# Side-chain swaps in a nanobody modelled against a DksA/TraR zinc finger protein

Target sequence: MDNDEILARLNEREEDLKAQLAELAKPVDLDGAIGFGKRIGDGTIQAVQAFNDSFSAQNLSDLHAQVRRAKQKLAEDTYGKCDECGEEIGKERLEFRPWSSKCVKHAV

Starting nanobody sequence: QLQLVESGGGLVQAGGSMRLSCAASGSINIKSMGWHRQAPGKQRELVAAIDGGYTLYDDSVKGRFTISRDNTKNTVYLQMNSLKVEDTAVYYCARLGLNDWEPDYWGQGTQVTVSS

Here is the predicted structure of the unmutated complex.
Amino acid sequence: MDNDEILARLNEREEDLKAQLAELAKPVDLDGAIGFGKRIGDGTIQAVQAFNDSFSAQNLSDLHAQVRRAKQKLAEDTYGKCDECGEEIGKERLEFRPWSSKCVKHAV
Amino acid sequence: QLQLVESGGGLVQAGGSMRLSCAASGSINIKSMGWHRQAPGKQRELVAAIDGGYTLYDDSVKGRFTISRDNTKNTVYLQMNSLKVEDTAVYYCARLGLNDWEPDYWGQGTQVTVSS
């Protein structure tokens, strides 16, 4: 992939992430409740759902930061190098996920 | 409730074919999914992955295995052709994590046994 193709894929992923984050931030219209955290029936079920939404938002935010890091690496001419050791990230890994910042040895 | 349920495993002779299915329930997003396998006495390893329209395969299965996705059934498949005895393992479906390659949900696994 050339840099223009890499950037196009990173931008597409970023727009998808922004849309998913906006969906999680939408108010939930529950009977007799407004805003955040109306419990439906069982308070335990509501607490688990609230934690899952928070973890999903955190996971999306972390991935968004990784996409922005990859764009930074393009600007720094370090794209394709592992952030941990400086060795090449495999071409197949980058073609699969262009936001990858670590090689197979350091990707956990 | 988020669940991944594998099916399609069993006994097959070397050279044969088999298709594994992984049904995702509870509105699990299946955009980024992987098939892993664990042979006896070995660590679990990624065999195939799909993220949107992109795929990745372990070198040992390239040209023989195909990962695919059916969004209308919320199901991911692993088509395994030209099976070898060394493909014998428990196969797990997993949703790949949003950061790097760490899965955040695992199926229960399905046994694939390839006899010579």

The target was a DksA/TraR C4-type zinc finger domain-containing protein from Propionibacteriaceae, and the binder was a 116-residue nanobody (VHH), numbered sequentially rather than by an antibody scheme. All structures and outcomes were computed, and none was measured.

The site centred on the target's F96, in a helix that also carried E92 and R93, and on the adjoining loop residue R97. It thus offered an aromatic ring surrounded by charged side chains. The binder's second and third complementarity-determining regions (CDR2 and CDR3) gathered around this ring, and CDR3 also reached the target helix bearing N59 to L63. CDR1 lay near target R13, D16 and R97, while the framework met target E92.

## 1. A to I at position 49

In CDR2, the binder's small A49 rested against target F96. Swapping it for isoleucine led to a predicted loss of affinity. No reliable bound pose emerged, and the bulkier, branched side chain may have lacked room beside the ring.

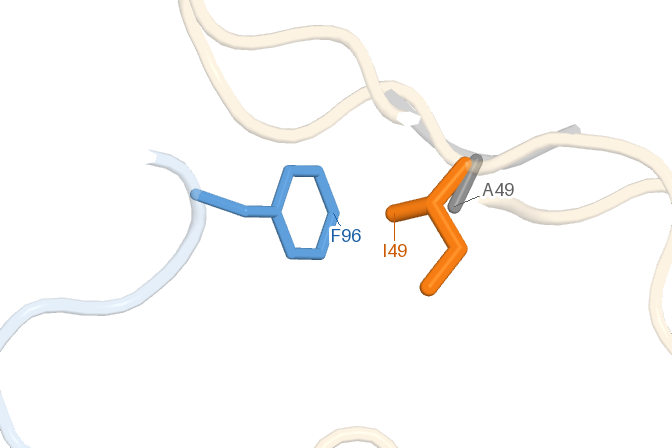
A to I at position 49, overlaid on the earlier pose, with the old side chain gray, the new one orange and target F96 blue. Each close-up shows one of several predicted models, with close polar atoms joined by dashes; some don't hold up in repeat predictions, and the text doesn't count them.

## 2. L to S at position 98, D to R at position 100 and W to L at position 101

In CDR3, L98 touched target N59, L60 and L63, the backbone of D100 hydrogen-bonded to target R97, and W101 lay against target R93 and F96. There was reason to expect that the three swaps together weakened binding. The variant could not be placed with confidence. Lost nonpolar surface or a new positive charge near target R97 could have contributed.

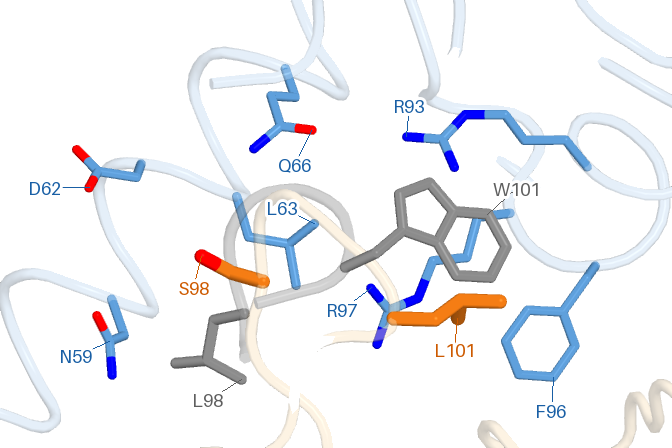
L to S at position 98 and W to L at position 101, with target N59, L63, R93 and F96.

## 3. A to V at position 49, D to F at position 51 and E to V at position 102

Binder A49 and D51 both contacted target F96, D51 also formed a salt bridge with target R97, and E102 grazed target V108. This variant was predicted to be a weaker binder than the best design so far. Its pose was uncertain. Crowding around the target's ring and removal of an acidic partner for its arginine were plausible but inseparable causes.

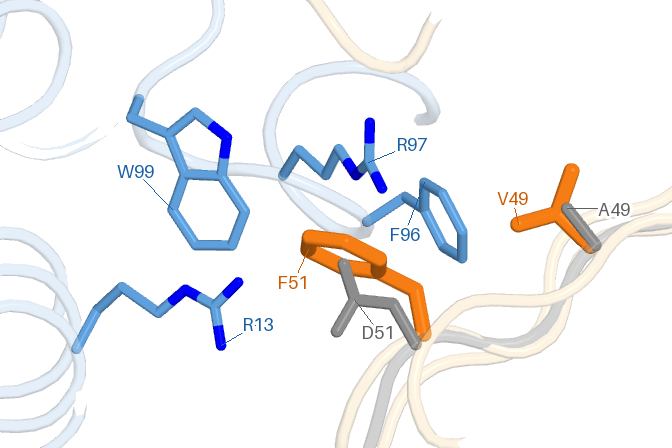
D to F at position 51 and A to V at position 49, overlaid on the earlier pose near target F96 and R97.

## 4. L to I at position 56, G to A at position 97 and W to Y at position 101

Binder L56 leaned on target E92 and F96, the G97 backbone bonded to target R97, and W101 met target R93 and F96. The combined swaps brought a loss of predicted affinity. No dependable complex was obtained. Although each swap was conservative, together they may have altered the shape of the binding surface too much.

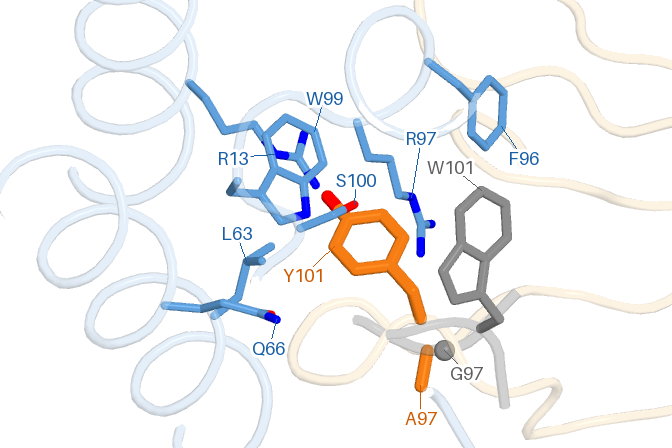
W to Y at position 101 and G to A at position 97, overlaid on the earlier pose near target F96 and R97.

## 5. D to E at position 51

Binder D51 touched target F96 and paired with target R97. There was reason to expect that a swap to glutamate made binding neither stronger nor weaker, so the starting design stayed. E51 kept both interactions and added packing against the arginine, but binder S32 lost its hydrogen bond to that residue. The longer acid appeared to trade one contact for another.

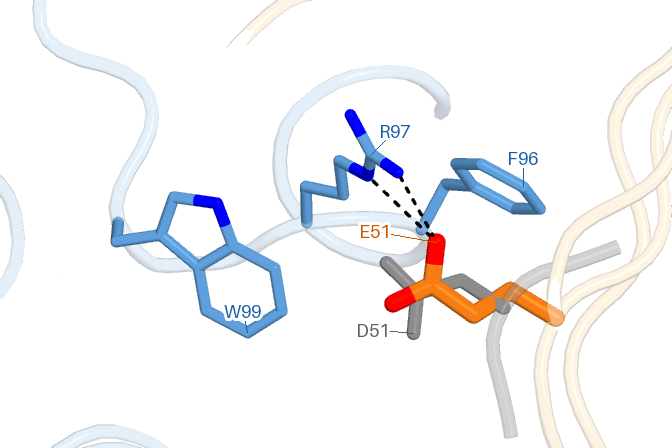
D to E at position 51, with target F96, R97 and W99.

## 6. W to L at position 101

The indole of binder W101 lay against target R93 and F96. The leucine variant was about level with the best design so far in predicted binding and was not retained. L101 still reached target F96 but not R93, and binder N99 lost contact with target D62. In this background, a smaller hydrophobic group seemed sufficient.

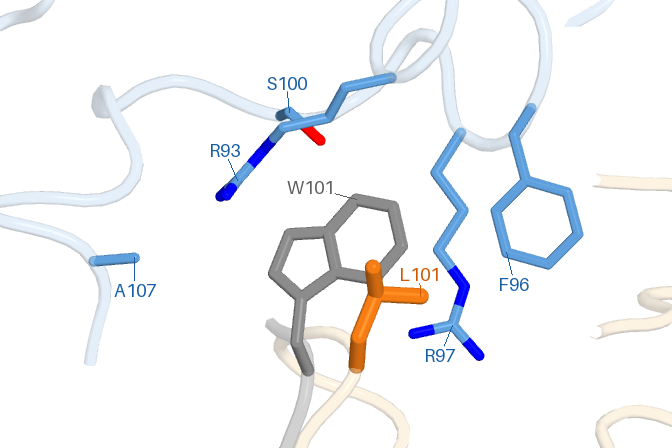
W to L at position 101, with target R93, F96 and R97.

## 7. D to S at position 100

Binder D100 engaged target R97 through its backbone. The serine variant showed a predicted gain in affinity and became the best design so far. Serine preserved that bond and added a hydrogen bond to the backbone of target V108. Binder N99 also gained a hydrogen bond to target D62, while L98 lost contact with target L63. A small, neutral hydroxyl probably suited the end of the target chain better than a carboxylate.

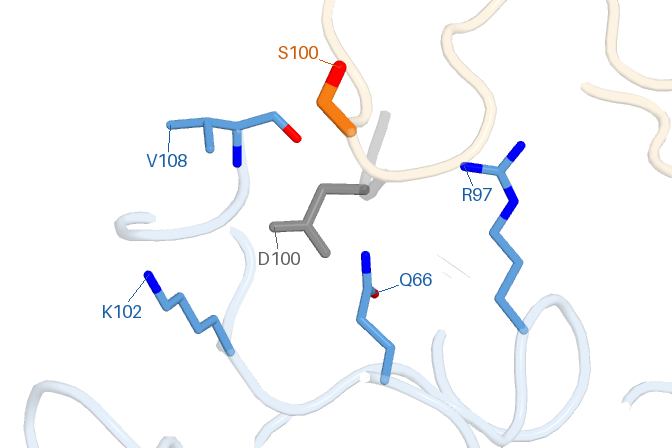
D to S at position 100, with target Q66, R97 and V108.

## 8. W to S at position 101

In the updated design, binder W101 contacted target R93, F96, R97 and A107 and shared a backbone hydrogen bond with target V108. There was reason to expect weaker binding with serine in its place. The variant had no convincing pose, probably because a small polar group could not replace the broad packing surface.

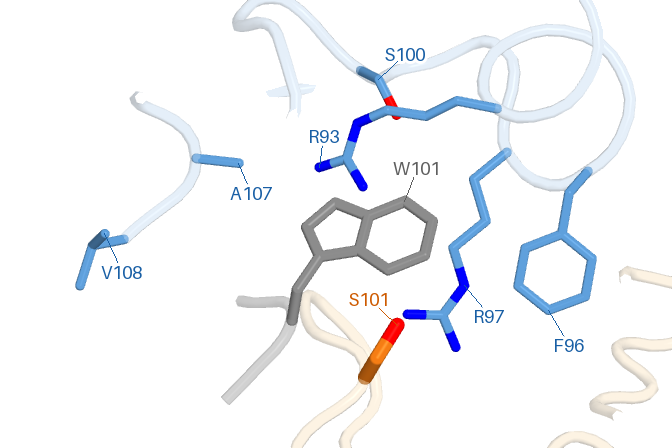
W to S at position 101, with target R93, F96, R97, A107 and V108.

## 9. I to R at position 30

Binder I30, in CDR1, had no consistent contact with the target. The arginine variant was predicted to be a stronger binder than the best design so far and was carried forward. R30 only brushed target D16 and F55. Binder K31 now met target F55 and no longer sat close to the like-charged R13, and binder L98 regained target L63. However, the binder lost the D51 salt bridge and the N99 hydrogen bond to target D62. Reduced repulsion may have helped, although these mixed changes gave no clear explanation.

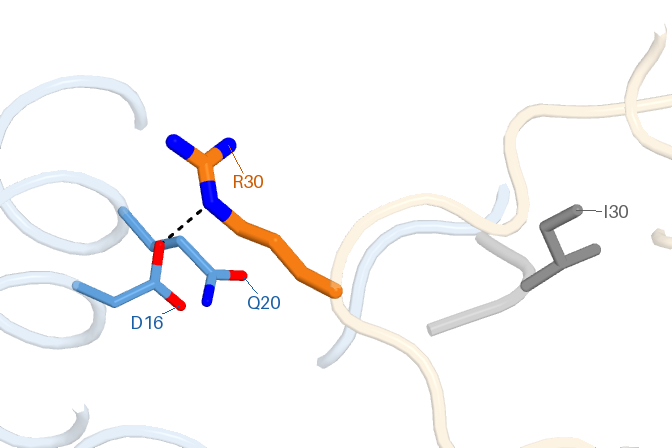
I to R at position 30, with the old binder overlaid on the new pose near target D16 and Q20.

## 10. S to G at position 32

In CDR1, S32 touched target F96 and hydrogen-bonded to target R97. The swap to glycine lowered predicted affinity. G32 scarcely reached the arginine, although binder D51 recovered its salt bridge and L96 settled against target F96. These gains apparently did not compensate for the missing hydroxyl, and glycine may also have loosened the loop.

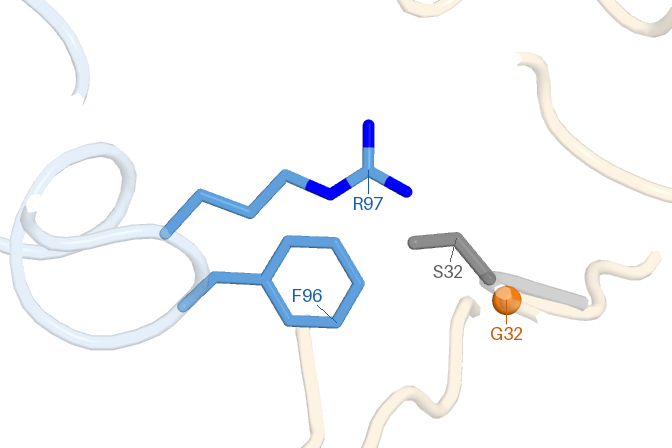
S to G at position 32, with target F96 and R97.

## 11. D to E at position 51, G to K at position 97 and E to N at position 102

At this stage, binder D51 contacted only target F96, the G97 backbone bonded to target R97, and E102 had no stable partner. There was reason to expect that these swaps strengthened binding, and all three were kept.

E51 restored the salt bridge to target R97, K97 retained the backbone bond, and N102 lightly touched target V108. Binder N99 regained its hydrogen bond to target D62, while K31 and L98 left target F55 and L98 also left target N59. The longer acid may have helped, but it had made little difference alone in the starting design, and no single swap could be credited.

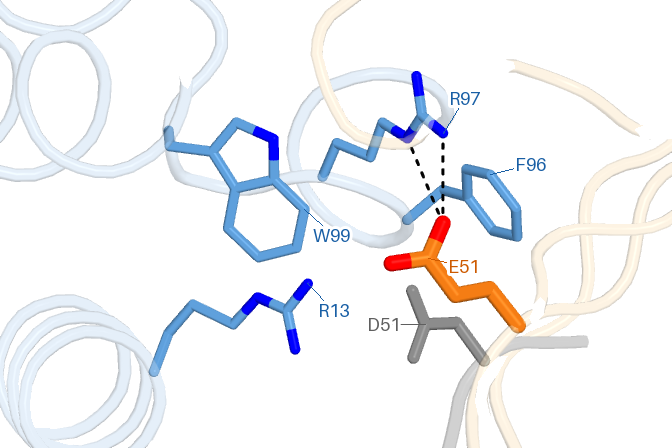
D to E at position 51, with target R13, F96, R97 and W99.

## 12. N to Q at position 99

Binder N99 nestled against target N59, D62 and L63, hydrogen-bonding to D62 and, through its backbone, to target Q66. The glutamine variant was predicted to be a far weaker binder than the best design so far. No trustworthy pose remained. Since the amide was conserved, the extra methylene probably fitted poorly against the helix.

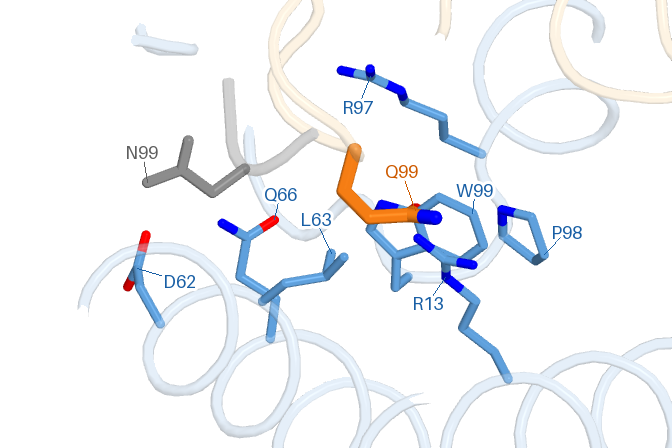
N to Q at position 99, overlaid on the earlier pose near target D62, L63 and Q66.

## 13. L to E at position 56

In CDR2, L56 lay across target E92 and F96. Swapping it for glutamate produced a large predicted loss of affinity. The complex could not be modelled confidently, but the swap likely removed hydrophobic cover from the ring while placing a negative charge beside the target's own glutamate.

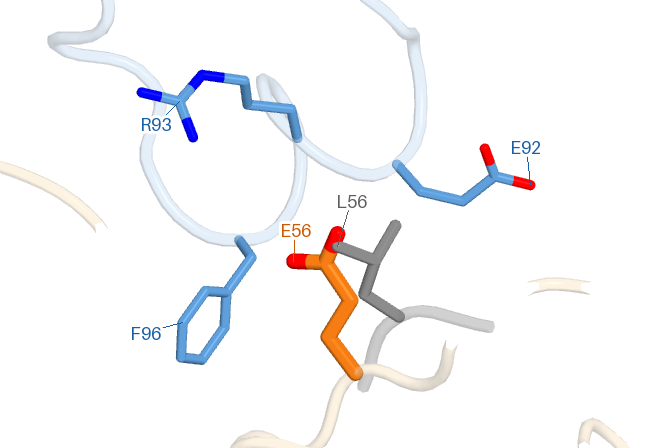
L to E at position 56, with target E92, R93 and F96.

## 14. E to R at position 51

Binder E51 rested on target F96 and formed a salt bridge with target R97. There was reason to expect that arginine here made binding much weaker. Its contacts could not be assigned reliably. Charge reversal presumably turned attraction into repulsion, and the added bulk may have compounded the problem.

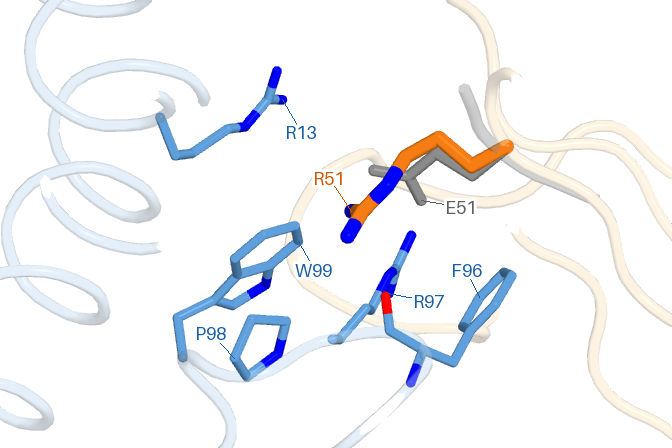
E to R at position 51, overlaid on the earlier pose near target R13, F96 and R97.

## 15. N to T at position 99

Binder N99 contacted target N59, D62, L63 and Q66. The threonine variant differed little from the best design so far in predicted binding, so asparagine stayed. T99 kept all those partners except D62. Binder W101 lost its backbone bond to target V108, while binder L56, L98 and S100 gained packing against target R93, L63 and V108, respectively. Taken with the glutamine result, this suggested that compactness mattered more than the amide.

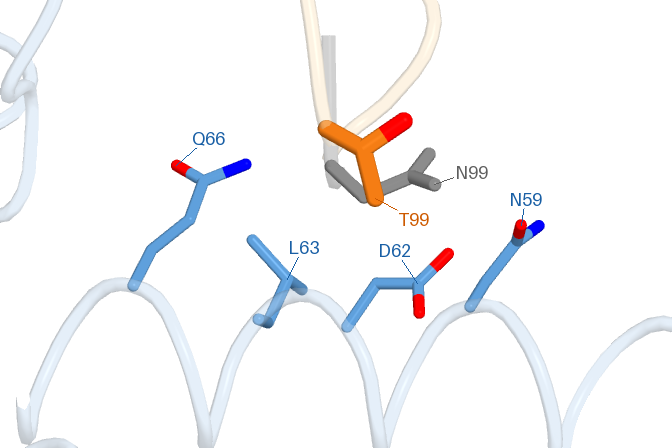
N to T at position 99, with target N59, D62, L63 and Q66.

## 16. K to Y at position 31

By now, K31 in CDR1 made no persistent contact with the target. The swap to tyrosine gave a predicted affinity gain and was adopted. Y31 had no persistent partner either, so the contacts did not explain the result. Removing a positive charge near an arginine-rich surface was one possible benefit.

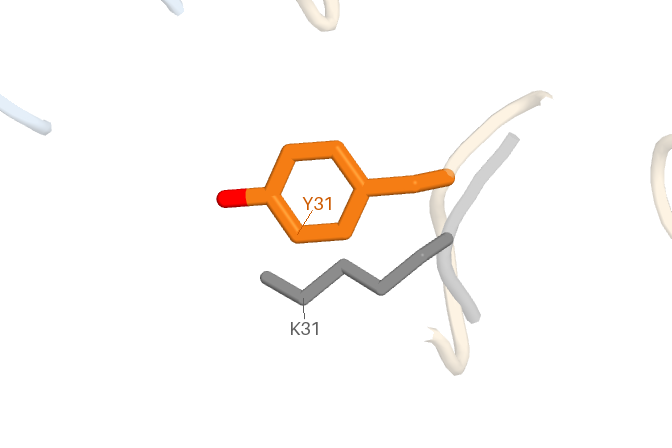
K to Y at position 31, with no target residue close enough to be drawn.

## 17. E to F at position 51

Binder E51 still touched target F96 and paired with target R97. There was reason to expect far weaker binding after a swap to phenylalanine. No well-defined pose was found. A bulky neutral ring could not offset the arginine's charge and may have crowded the site, consistent with the poor result for the large, basic residue tried here.

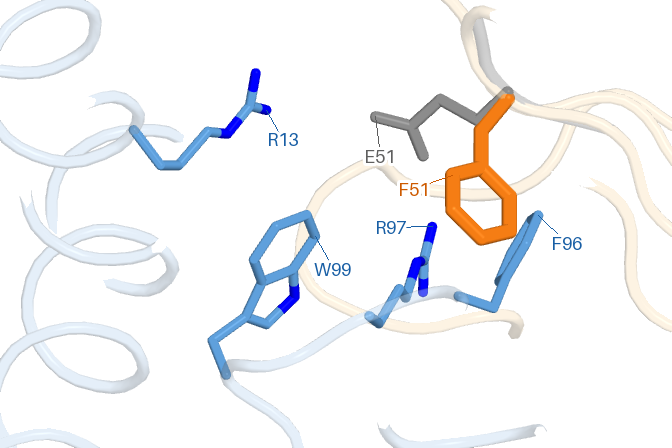
E to F at position 51, overlaid on the earlier pose near target F96, R97 and W99.

## 18. W to L at position 101

Binder W101 spanned target R93, F96 and R97, with its backbone bonded to that of target V108. The leucine variant was predicted to be a much weaker binder than the best design so far. Its placement was unresolved. The same swap had been tolerated in the starting design, so the interface may have come to depend on the indole's wider reach.

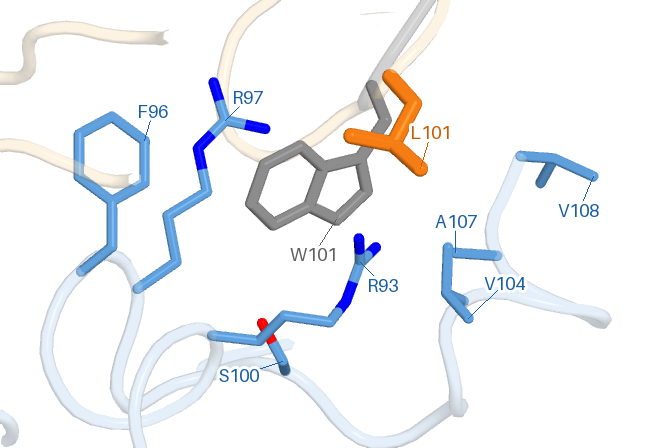
W to L at position 101, overlaid on the earlier pose near target R93, F96, R97 and V108.

## The final design and the target's preferences

Variant 16 was the best overall: QLQLVESGGGLVQAGGSMRLSCAASGSINRYSMGWHRQAPGKQRELVAAIEGGYTLYDDSVKGRFTISRDNTKNTVYLQMNSLKVEDTAVYYCARLKLNSWNPDYWGQGTQVTVSS

It differed from the start by R30 and Y31 in CDR1, E51 in CDR2, and K97, S100 and N102 in CDR3. Its predicted binding was far better than that of the starting design, although the modelled interface was only moderately confident.

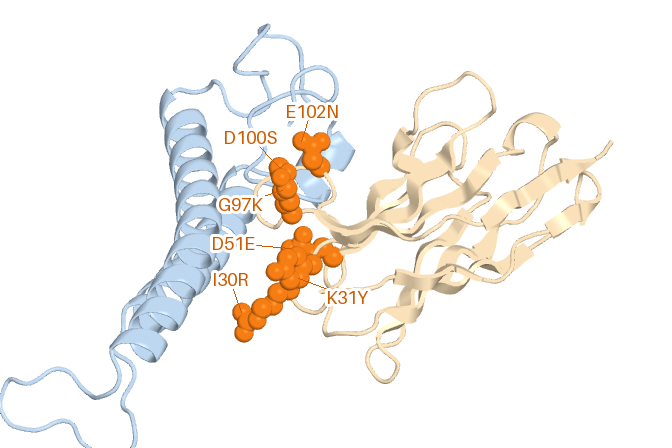
The final complex, with the target pale blue, the binder pale orange and side chains that differ from the start as orange spheres.

The predictions favored a binder that enclosed target F96 with hydrophobic groups and supplied polar partners to target R97. Binder A49, Y54, L56 and W101 surrounded the ring, with an apparent preference for a small residue at position 49, a nonpolar one at 56 and, in the later designs, tryptophan at 101. The target's arginine was held by binder S32, an acid at position 51 and the backbone at positions 97 and 100. At the edges, the predictions favored serine over aspartate at binder position 100 and a compact polar residue at 99. They also favored binder R30 and Y31, for less clear reasons. Framework K62 paired with target E92 but, like Y54, was never varied.

The predictions argued against bulk at binder position 49, glycine at 32, a large basic or aromatic residue at 51, an acid at 56, a longer amide at 99 and a smaller side chain at 101. That last position also showed that a swap tolerated in one design could carry a large predicted cost once other residues had changed.